# Minibinder variants against a DUF1476 domain-containing protein

The target is a DUF1476 domain-containing protein from Methylobacteriaceae, and the sequence shown may be a single domain of it. The site is largely helical, with aromatic and aliphatic side chains alongside histidines and acidic residues.

Target sequence: MAYIDLNEMTRPEAVLADYDTRHGVTARRNMLVGLWAAECLGLSGVEAEDYAWSVHFADLQHPGVDDVVAKIAADFSTRGVAMKERSIREQLRELERRAELQIAAGLHRF

Starting binder, 89 residues: SLPEDDRFLGFFRDLEAILKMNKRRASPKNQPKIQALLDRLGAAYARFEAKVREALEAGDEAAVEAAEEQARKDMIAIFKEQREIAAND

The two are predicted to dock like this:
């Protein structure tokens, strides 16, 4: 298992030109579903982006999508957004497909 | 080896990429502030790596989970701070 090389982290050309697609698809998917959930929560602008990143970083707990779904479901419940867990999972699957297509089309930004 | 290092490496690299991109877009006044966040990110990774290595050597699964939770909090805090900088730019 390779550890982060701090010198490699500070090489902007390599990072920009070769955004890691393994992590790019997952990060893009999580940002997309997080922005969708933020809209449902009534968030916009910077607040929506901050929320989407918190969704992405919830994915750190365990492999798979369960932590992302649980975070969004809990936040929806807290704010009174009526949304079944199944619907959140369906949205996540659709946005994963979209993220894959966007990465394949050369999109590097969220 | 560190459990789930590949996943954490990915998240650290994602945040590094975002910070580098936003540093280039920031005004000259704010570029040093974003560089300070890049330095904090590197320190957060170093602490995470050391804590997980120590926990694995001790066979302490709870310490691994605690190190992972702290790394998540560190990265979220860095992201939020850089957004505040951008909002005031």
């Amino acid at each position: 298992m390779a550890y982060i090389d701090l010198n490699e982290m500070t090489r902007p050309e390599a990072v920009l030109a070769d955004y890691d697609t393994r992590h790019g698809v997952t990060a893009r998917r999580n940002m997309l579903v997080g922005l969708w959930a933020a809209e449902c929560l009534g968030l916009s602008g910077v607040e929506a982006e901050d929320y989407a990143w918190s969704v992405h970083f919830a994915d750190l707990q365990h492999p798979g999508v369960d932590d992302v779904v649980a975070k969004i479901a809990a936040d929806f419940s807290t704010r009174g957004v009526a949304m079944k867990e199944r619907s959140i999972r369906e949205q996540l699957r659709e946005l994963e497909r979209r993220a894959e297509l966007q990465i394949a089309a050369g999109l590097h930004r969220f | 080896s560190l459990p789930e290092d590949d996943r954490f490496l990915g998240f650290f690299r994602d945040l590094e990429a975002i910070l580098k991109m936003n540093k280039r877009r920031a005004s000259p006044k704010n570029q040093p502030k974003i560089q300070a966040l890049l330095d904090r990110l590197g320190a957060a990774y170093a602490r995470f790596e050391a804590k997980v290595r120590e926990a694995l050597e001790a066979g302490d699964e709870a310490a691994v989970e605690a190190a992972e939770e702290q790394a998540r909090k560190d990265m979220i805090a860095i992201f939020k701070e850089q957004r505040e900088i951008a909002a005031n730019d």

The starting binder uses helices 1 and 3. On helix 1, F11 lies against target H56, F57, D59 and L60, D14 hydrogen-bonds to target Y19 and H56, and R7 to the backbone of target D59 and L60. Helix 3 meets target W53, F57 and L60, and its R83 forms a salt bridge with target E49.

Every structure here is predicted, and every binding outcome is inferred from those models without measurement. Each trial edits the running best, and its edits carry forward only if the variant ranks higher.

## Trial 1: F79A

F79A, on binder helix 3, is expected to reduce affinity. F79 rests against target W53, and with alanine the binder has no reliably modelled placement. A methyl group probably cannot cover the tryptophan as a phenyl ring does.

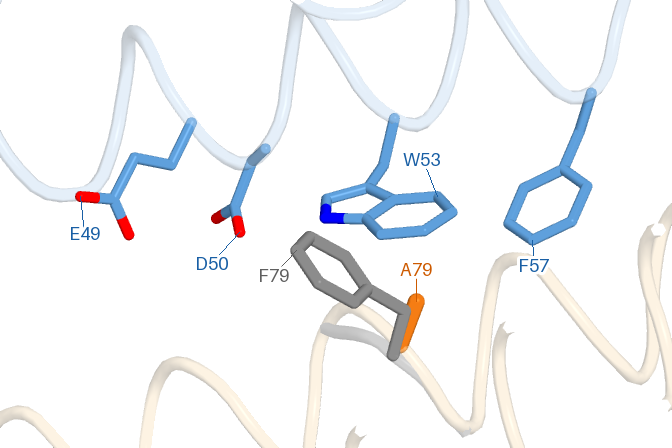
F79A overlaid on the earlier pose, with the old side chain gray, the new one orange, and target E49, D50, W53 and F57 blue. Each close-up shows one of several predicted models, with close polar atoms joined by dashes; the text counts only contacts that most of the models share.

## Trial 2: D14L

D14L, on helix 1, is predicted to be harmful. The aspartate hydrogen-bonds to target Y19 and H56, which a leucine side chain cannot do. That may be why the variant's docking is uncertain.

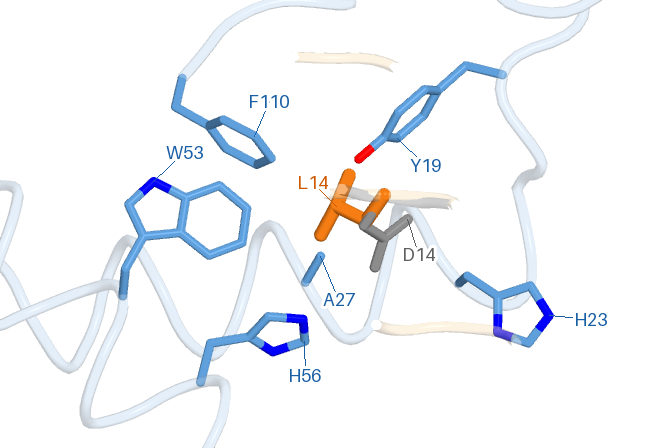
D14L on the earlier pose, near target Y19, H23, W53 and H56.

## Trial 3: D6R and F11R

With D6R and F11R, both on helix 1, the modelled interface deteriorates. D6 only grazes target H23, whereas F11 spans target H56, F57, D59 and L60. The variant has no dependable pose. Placing a charge in the phenylalanine's seat is the likelier cause, although the edits are not separated.

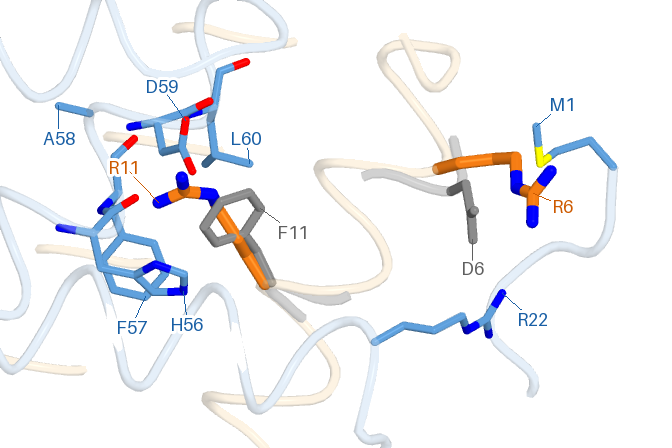
F11R and D6R on the earlier pose, with target R22, H56, F57 and L60.

## Trial 4: F8S and L41F

Combining F8S on helix 1 with L41F on helix 2 is expected to reduce affinity. F8 leans on target L60, while L41 has no persistent target contact, and the edited binder cannot be placed with confidence. Serine may give up useful hydrophobic surface, or the new ring may crowd the binder's own fold.

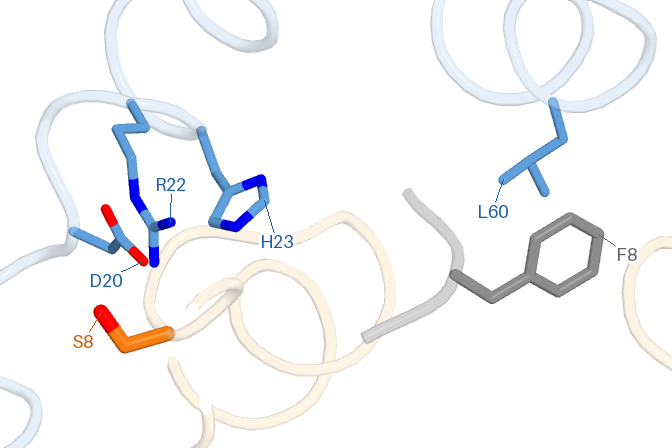
F8S on the earlier pose, beside target D20, R22, H23 and L60.

## Trial 5: R13L and Y45F

The modelled interface improves with R13L on helix 1 and Y45F on helix 2, making this the running best. R13 has no lasting target partner, but L13 settles against target Y19. The binder shifts, and its I18 gains contact with target F57. Neither residue at position 45 steadily engages the target. Leucine against an aromatic ring is a plausible source of the gain, though Y45F could contribute indirectly.

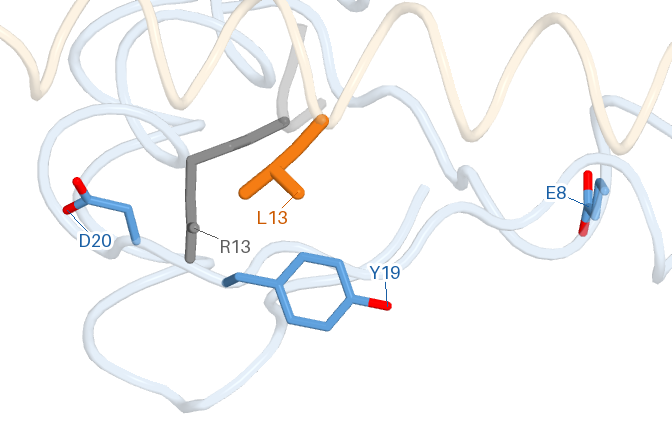
R13L with target E8, Y19 and D20.

## Trial 6: F79Q

F79Q is predicted to be harmful. In the running best, F79 covers target W53, S54 and F57. The variant docks differently, with Q79 only brushing target D5, L6 and P12. Together with F79A, this suggests that the aromatic patch needs a partner that is both large and nonpolar.

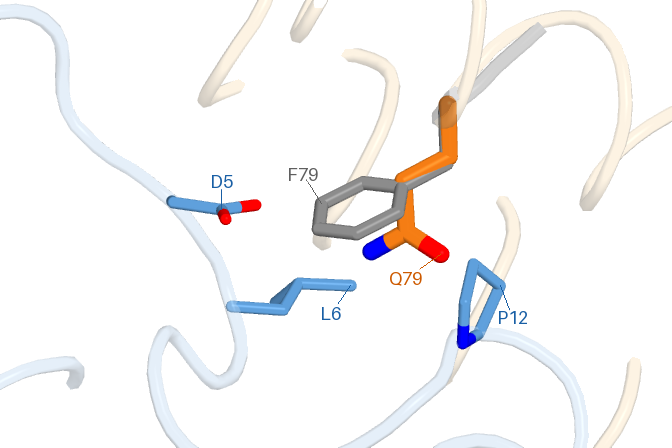
F79Q near target D5, L6 and P12, with the old binder laid onto the new pose.

## Trial 7: F45R

F45R, on helix 2, is expected to enhance affinity, and it joins R13L in the running best. Neither side chain holds a target contact. As the pose shifts, binder R24 gains a salt bridge with target D18, and binder L13 leaves target Y19. The effect appears indirect, since contacts at position 45 do not explain it.

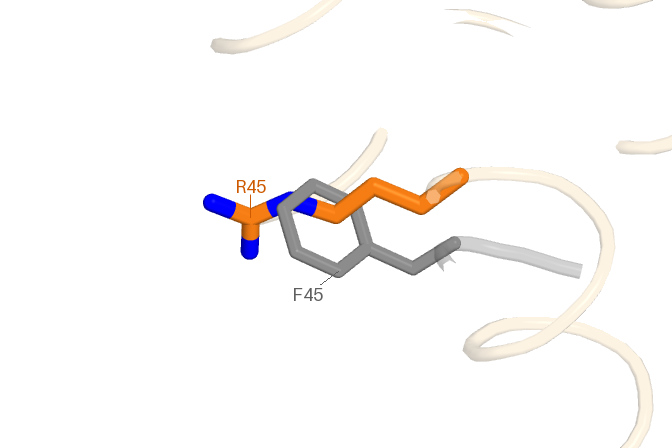
F45R, with no target residue close enough to be drawn.

## Trial 8: F11R and E61P

The modelled interface deteriorates sharply under F11R and E61P. No credible complex remains to replace the packing of F11 against target H56, F57, D59 and L60. Binder E61 has no regular target contact, but proline could disrupt helix 3, so either edit may be responsible.

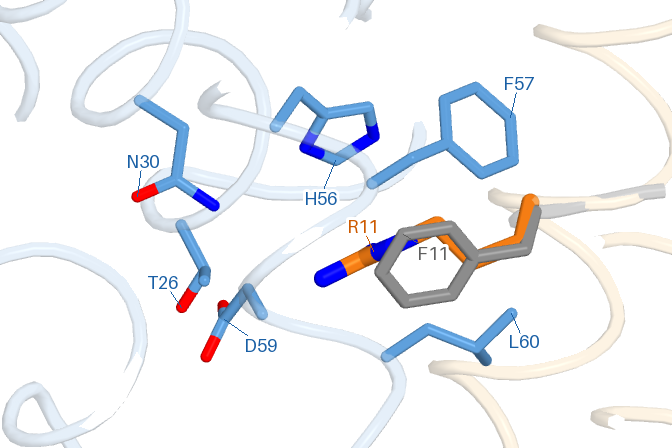
F11R on the earlier pose, among target H56, F57, D59 and L60.

## Trial 9: G10Y and D14Q

G10Y and D14Q, a turn apart on helix 1, are expected to reduce affinity greatly. G10 just reaches target H23, and D14 hydrogen-bonds to target H23 and H56. The variant's placement is unresolved. Tyrosine may not fit where glycine sits, and glutamine, though polar, is longer than aspartate and lacks its charge.

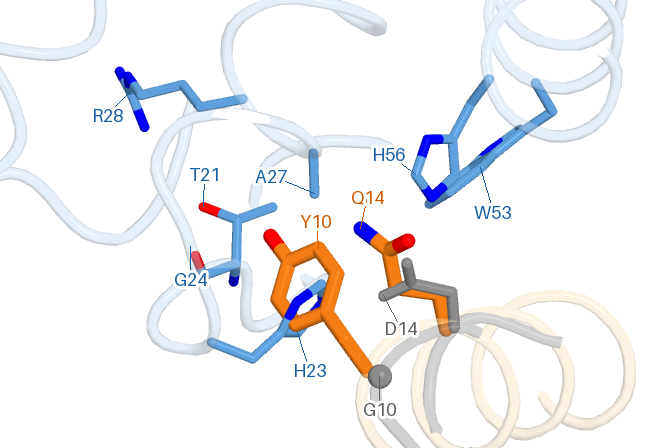
D14Q and G10Y on the earlier pose, near target H23, A27, W53 and H56.

## Trial 10: D6R and I18F

D6R and I18F, on helix 1, are predicted to be helpful, and both enter the running best. D6 has no consistent partner here, while R6 lightly touches target D20. I18 contacts target W53 and F57, and F18 contacts W53 in a shifted pose.

Elsewhere, binder F11 gains target H23, binder D14 gains target F57, and binder R72 hydrogen-bonds to the backbone of target Q61. Binder M21 and R24 lose target E49 and D18, respectively. A broader ring against tryptophan and a positive charge near aspartate could each help. D6R's presence in this variant also points toward F11R as the problem in trial 3.

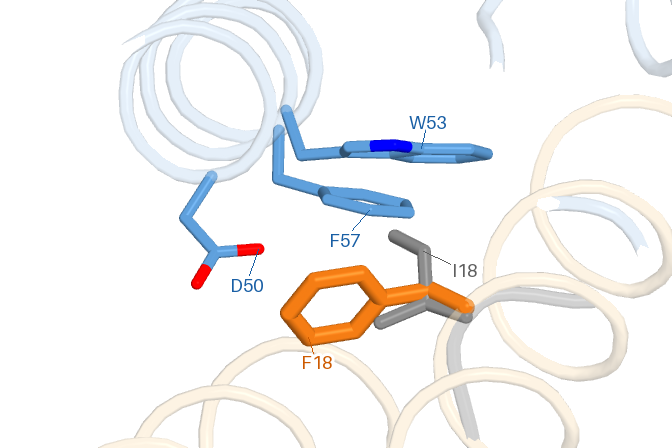
I18F with target D50, W53 and F57, the old binder laid onto the new pose.

## Trial 11: D14I

On its own, D14I is predicted to be very harmful. D14 now hydrogen-bonds to target Y19, H23 and H56 and sits against H56 and F57. With isoleucine, the model finds no trustworthy arrangement. As with leucine, a hydrocarbon probably leaves those polar groups without a partner.

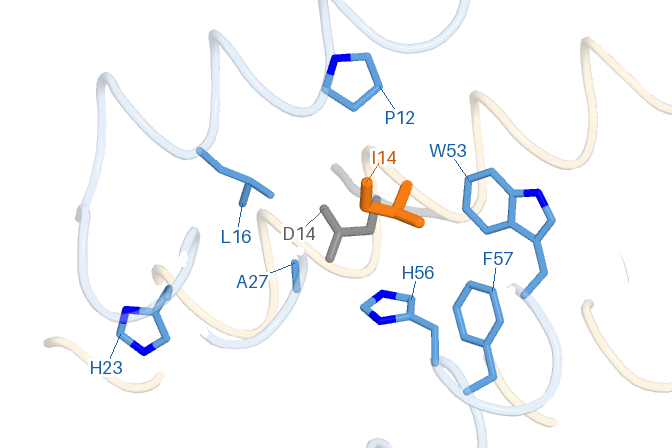
D14I among target H23, A27, W53, H56 and F57.

## Trial 12: F11H

F11H is expected to reduce affinity substantially. Phenylalanine touches target H23, H56, F57, D59 and L60, but histidine keeps only H23 and L60. The binder moves, and its R72 loses the hydrogen bond to target Q61. A smaller, more polar ring seems unable to fill this seat.

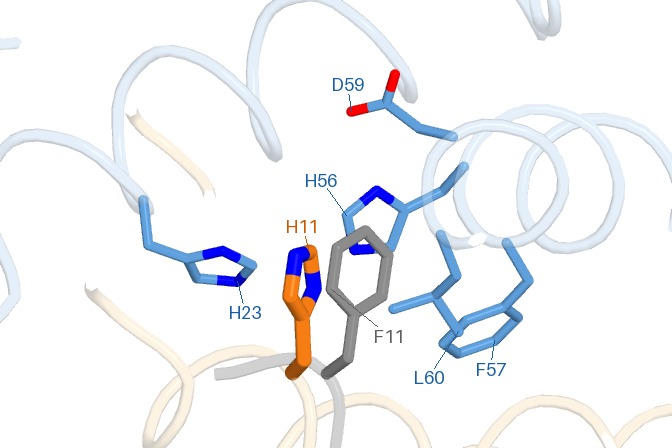
F11H with target H23, H56, F57, D59 and L60.

## Trial 13: F18L and R83P

With F18L and R83P, the modelled interface deteriorates markedly. L18 still meets target W53, while P83 gives up the faint contact of R83 with target S54. The pose shifts, separating binder D14 from target F57. These modest changes hardly explain so large an effect. Leucine may cover the tryptophan less well, and proline may distort helix 3.

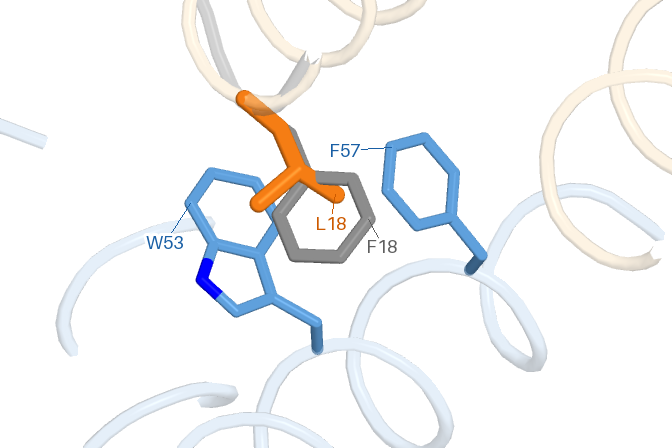
F18L beside target W53 and F57, with the old binder laid onto the new pose.

## Trial 14: R7N and F11Y

The helix 1 pair R7N and F11Y is predicted to be harmful. R7 hydrogen-bonds to the backbone of target D59, whereas N7 merely skims target H23. Y11 retains target H56, F57 and L60 but loses H23 and D59, and the shifted binder brings its I76 against target Q61. Asparagine is probably too short to reach the backbone, and the tyrosine hydroxyl may fit poorly.

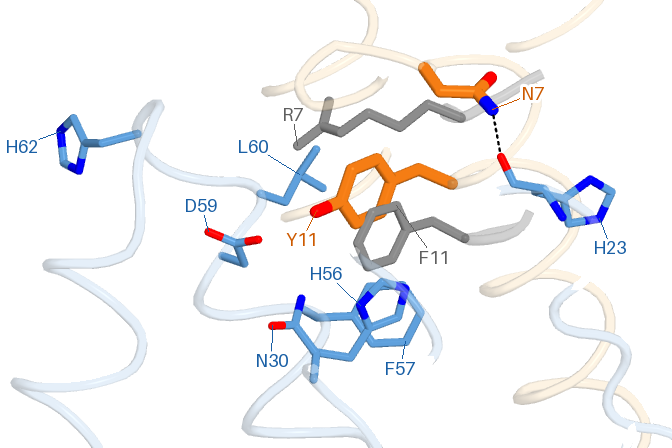
F11Y and R7N with target H23, H56, F57, D59 and L60.

## Trial 15: F11R and L15F

F11R together with L15F is expected to reduce affinity severely. F11 and L15 occupy successive turns of helix 1 and share target F57, and the variant yields no convincing pose. Arginine again seems ill suited to position 11, though added bulk at position 15 may also interfere.

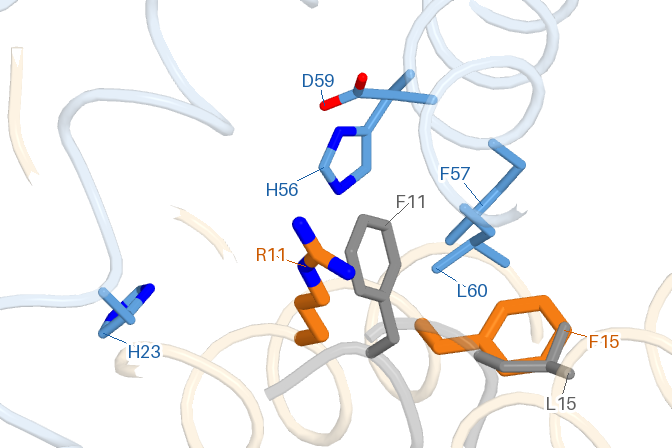
F11R and L15F near target H23, H56, F57, D59 and L60.

## Trial 16: F8L and R83Q

With F8L on helix 1 and R83Q on helix 3, the modelled interface improves greatly, and the variant becomes the running best. L8 touches target L60 more lightly than F8 does, and Q83 drops the marginal contact with target S54. Binder R72 also loses its packing against target L60 and its hydrogen bond to target Q61.

These losses do not explain the gain. Leucine might let the helices settle better while staying hydrophobic, unlike serine in trial 4, but neither edit can be credited alone.

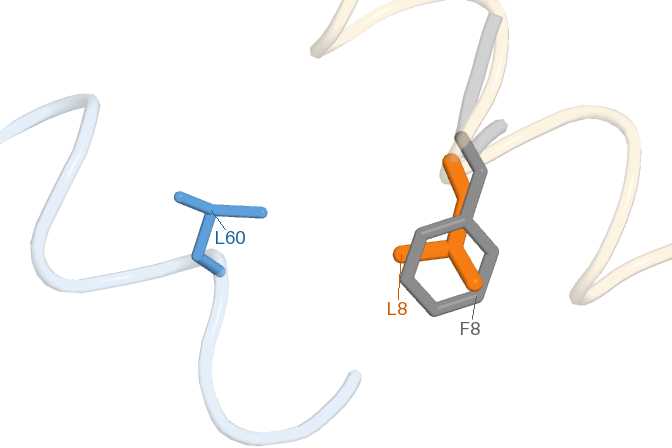
F8L beside target L60.

## Trial 17: F11T and R72Y

F11T and R72Y are predicted to be strongly harmful. Beforehand, F11 holds its usual seat and R72, on helix 3, lies against target Q61. Afterward, the binder has no well-defined position. Threonine is small, polar and less favorable in helices, making it a likely cause, although tyrosine may contribute.

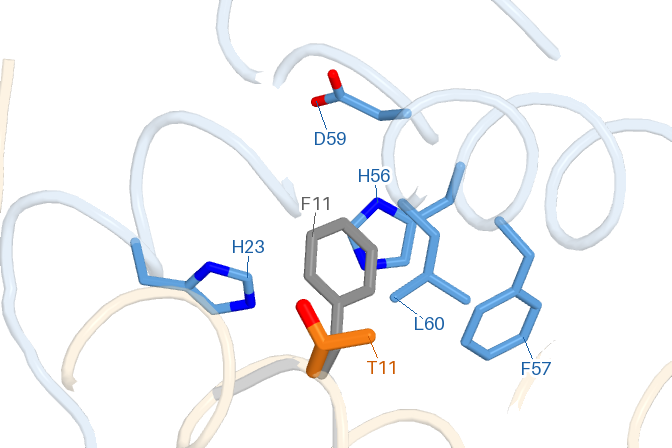
F11T on the earlier pose, with target H23, H56, F57, D59 and L60.

## Trial 18: F11H and R24V

Under F11H and R24V, both on helix 1, the modelled interface deteriorates steeply. H11 again keeps only target H23 and L60, and neither R24 nor V24 has a stable target contact. In the shifted pose, binder R7 loses its hydrogen bonds to the backbone of target D59 and L60, and its contact with target P63. Trial 12 suggests that F11H could account for this by itself.

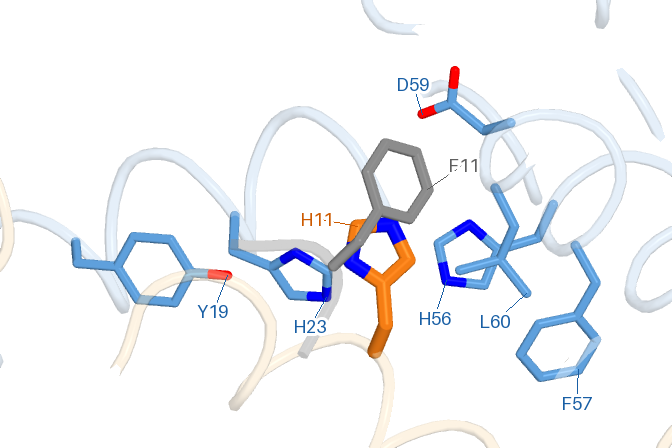
F11H among target Y19, H23, H56, F57, D59 and L60.

## The design with D6R, F8L, R13L, I18F, Y45R and R83Q

The overall best is the variant from trial 16. Its interface is modelled with confidence, and its accumulated edits are expected to enhance affinity greatly over the start.

Final sequence: SLPEDRRLLGFFLDLEAFLKMNKRRASPKNQPKIQALLDRLGAARARFEAKVREALEAGDEAAVEAAEEQARKDMIAIFKEQQEIAAND

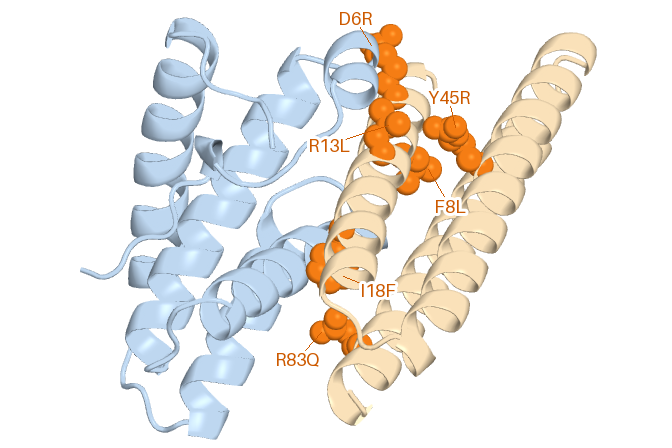
The whole final complex, with the target pale blue, the binder pale orange, and side chains that differ from the start as orange spheres.

## What this target wants from a binder

The predictions favor phenylalanine at binder position 11, against target H23, H56, F57, D59 and L60, and aspartate at position 14, hydrogen-bonding to target Y19, H23 and H56. They also favor a large nonpolar ring at position 79, which lies against target S54 and F57 in the final model. Single edits support all three.

Evidence for the surrounding positions comes from paired edits and modelled contacts. Binder L15, F18 and M21 cover the target's W53 and F57 patch, binder L13 meets target V15 and Y19, and binder M75 and I76 meet target L60. Arginines supply polar links: binder R7 to the backbone of target D59 and L60, binder R6 to target D20, and binder R25 to target E49 and D50. Binder R45 and the L8 and Q83 pair are favored despite little direct contact.

The predictions argue against smaller, more polar or charged side chains at position 11, hydrophobic ones at position 14, and small or polar ones at position 79. Proline in helix 3 is also suspect, though it appears only alongside other edits.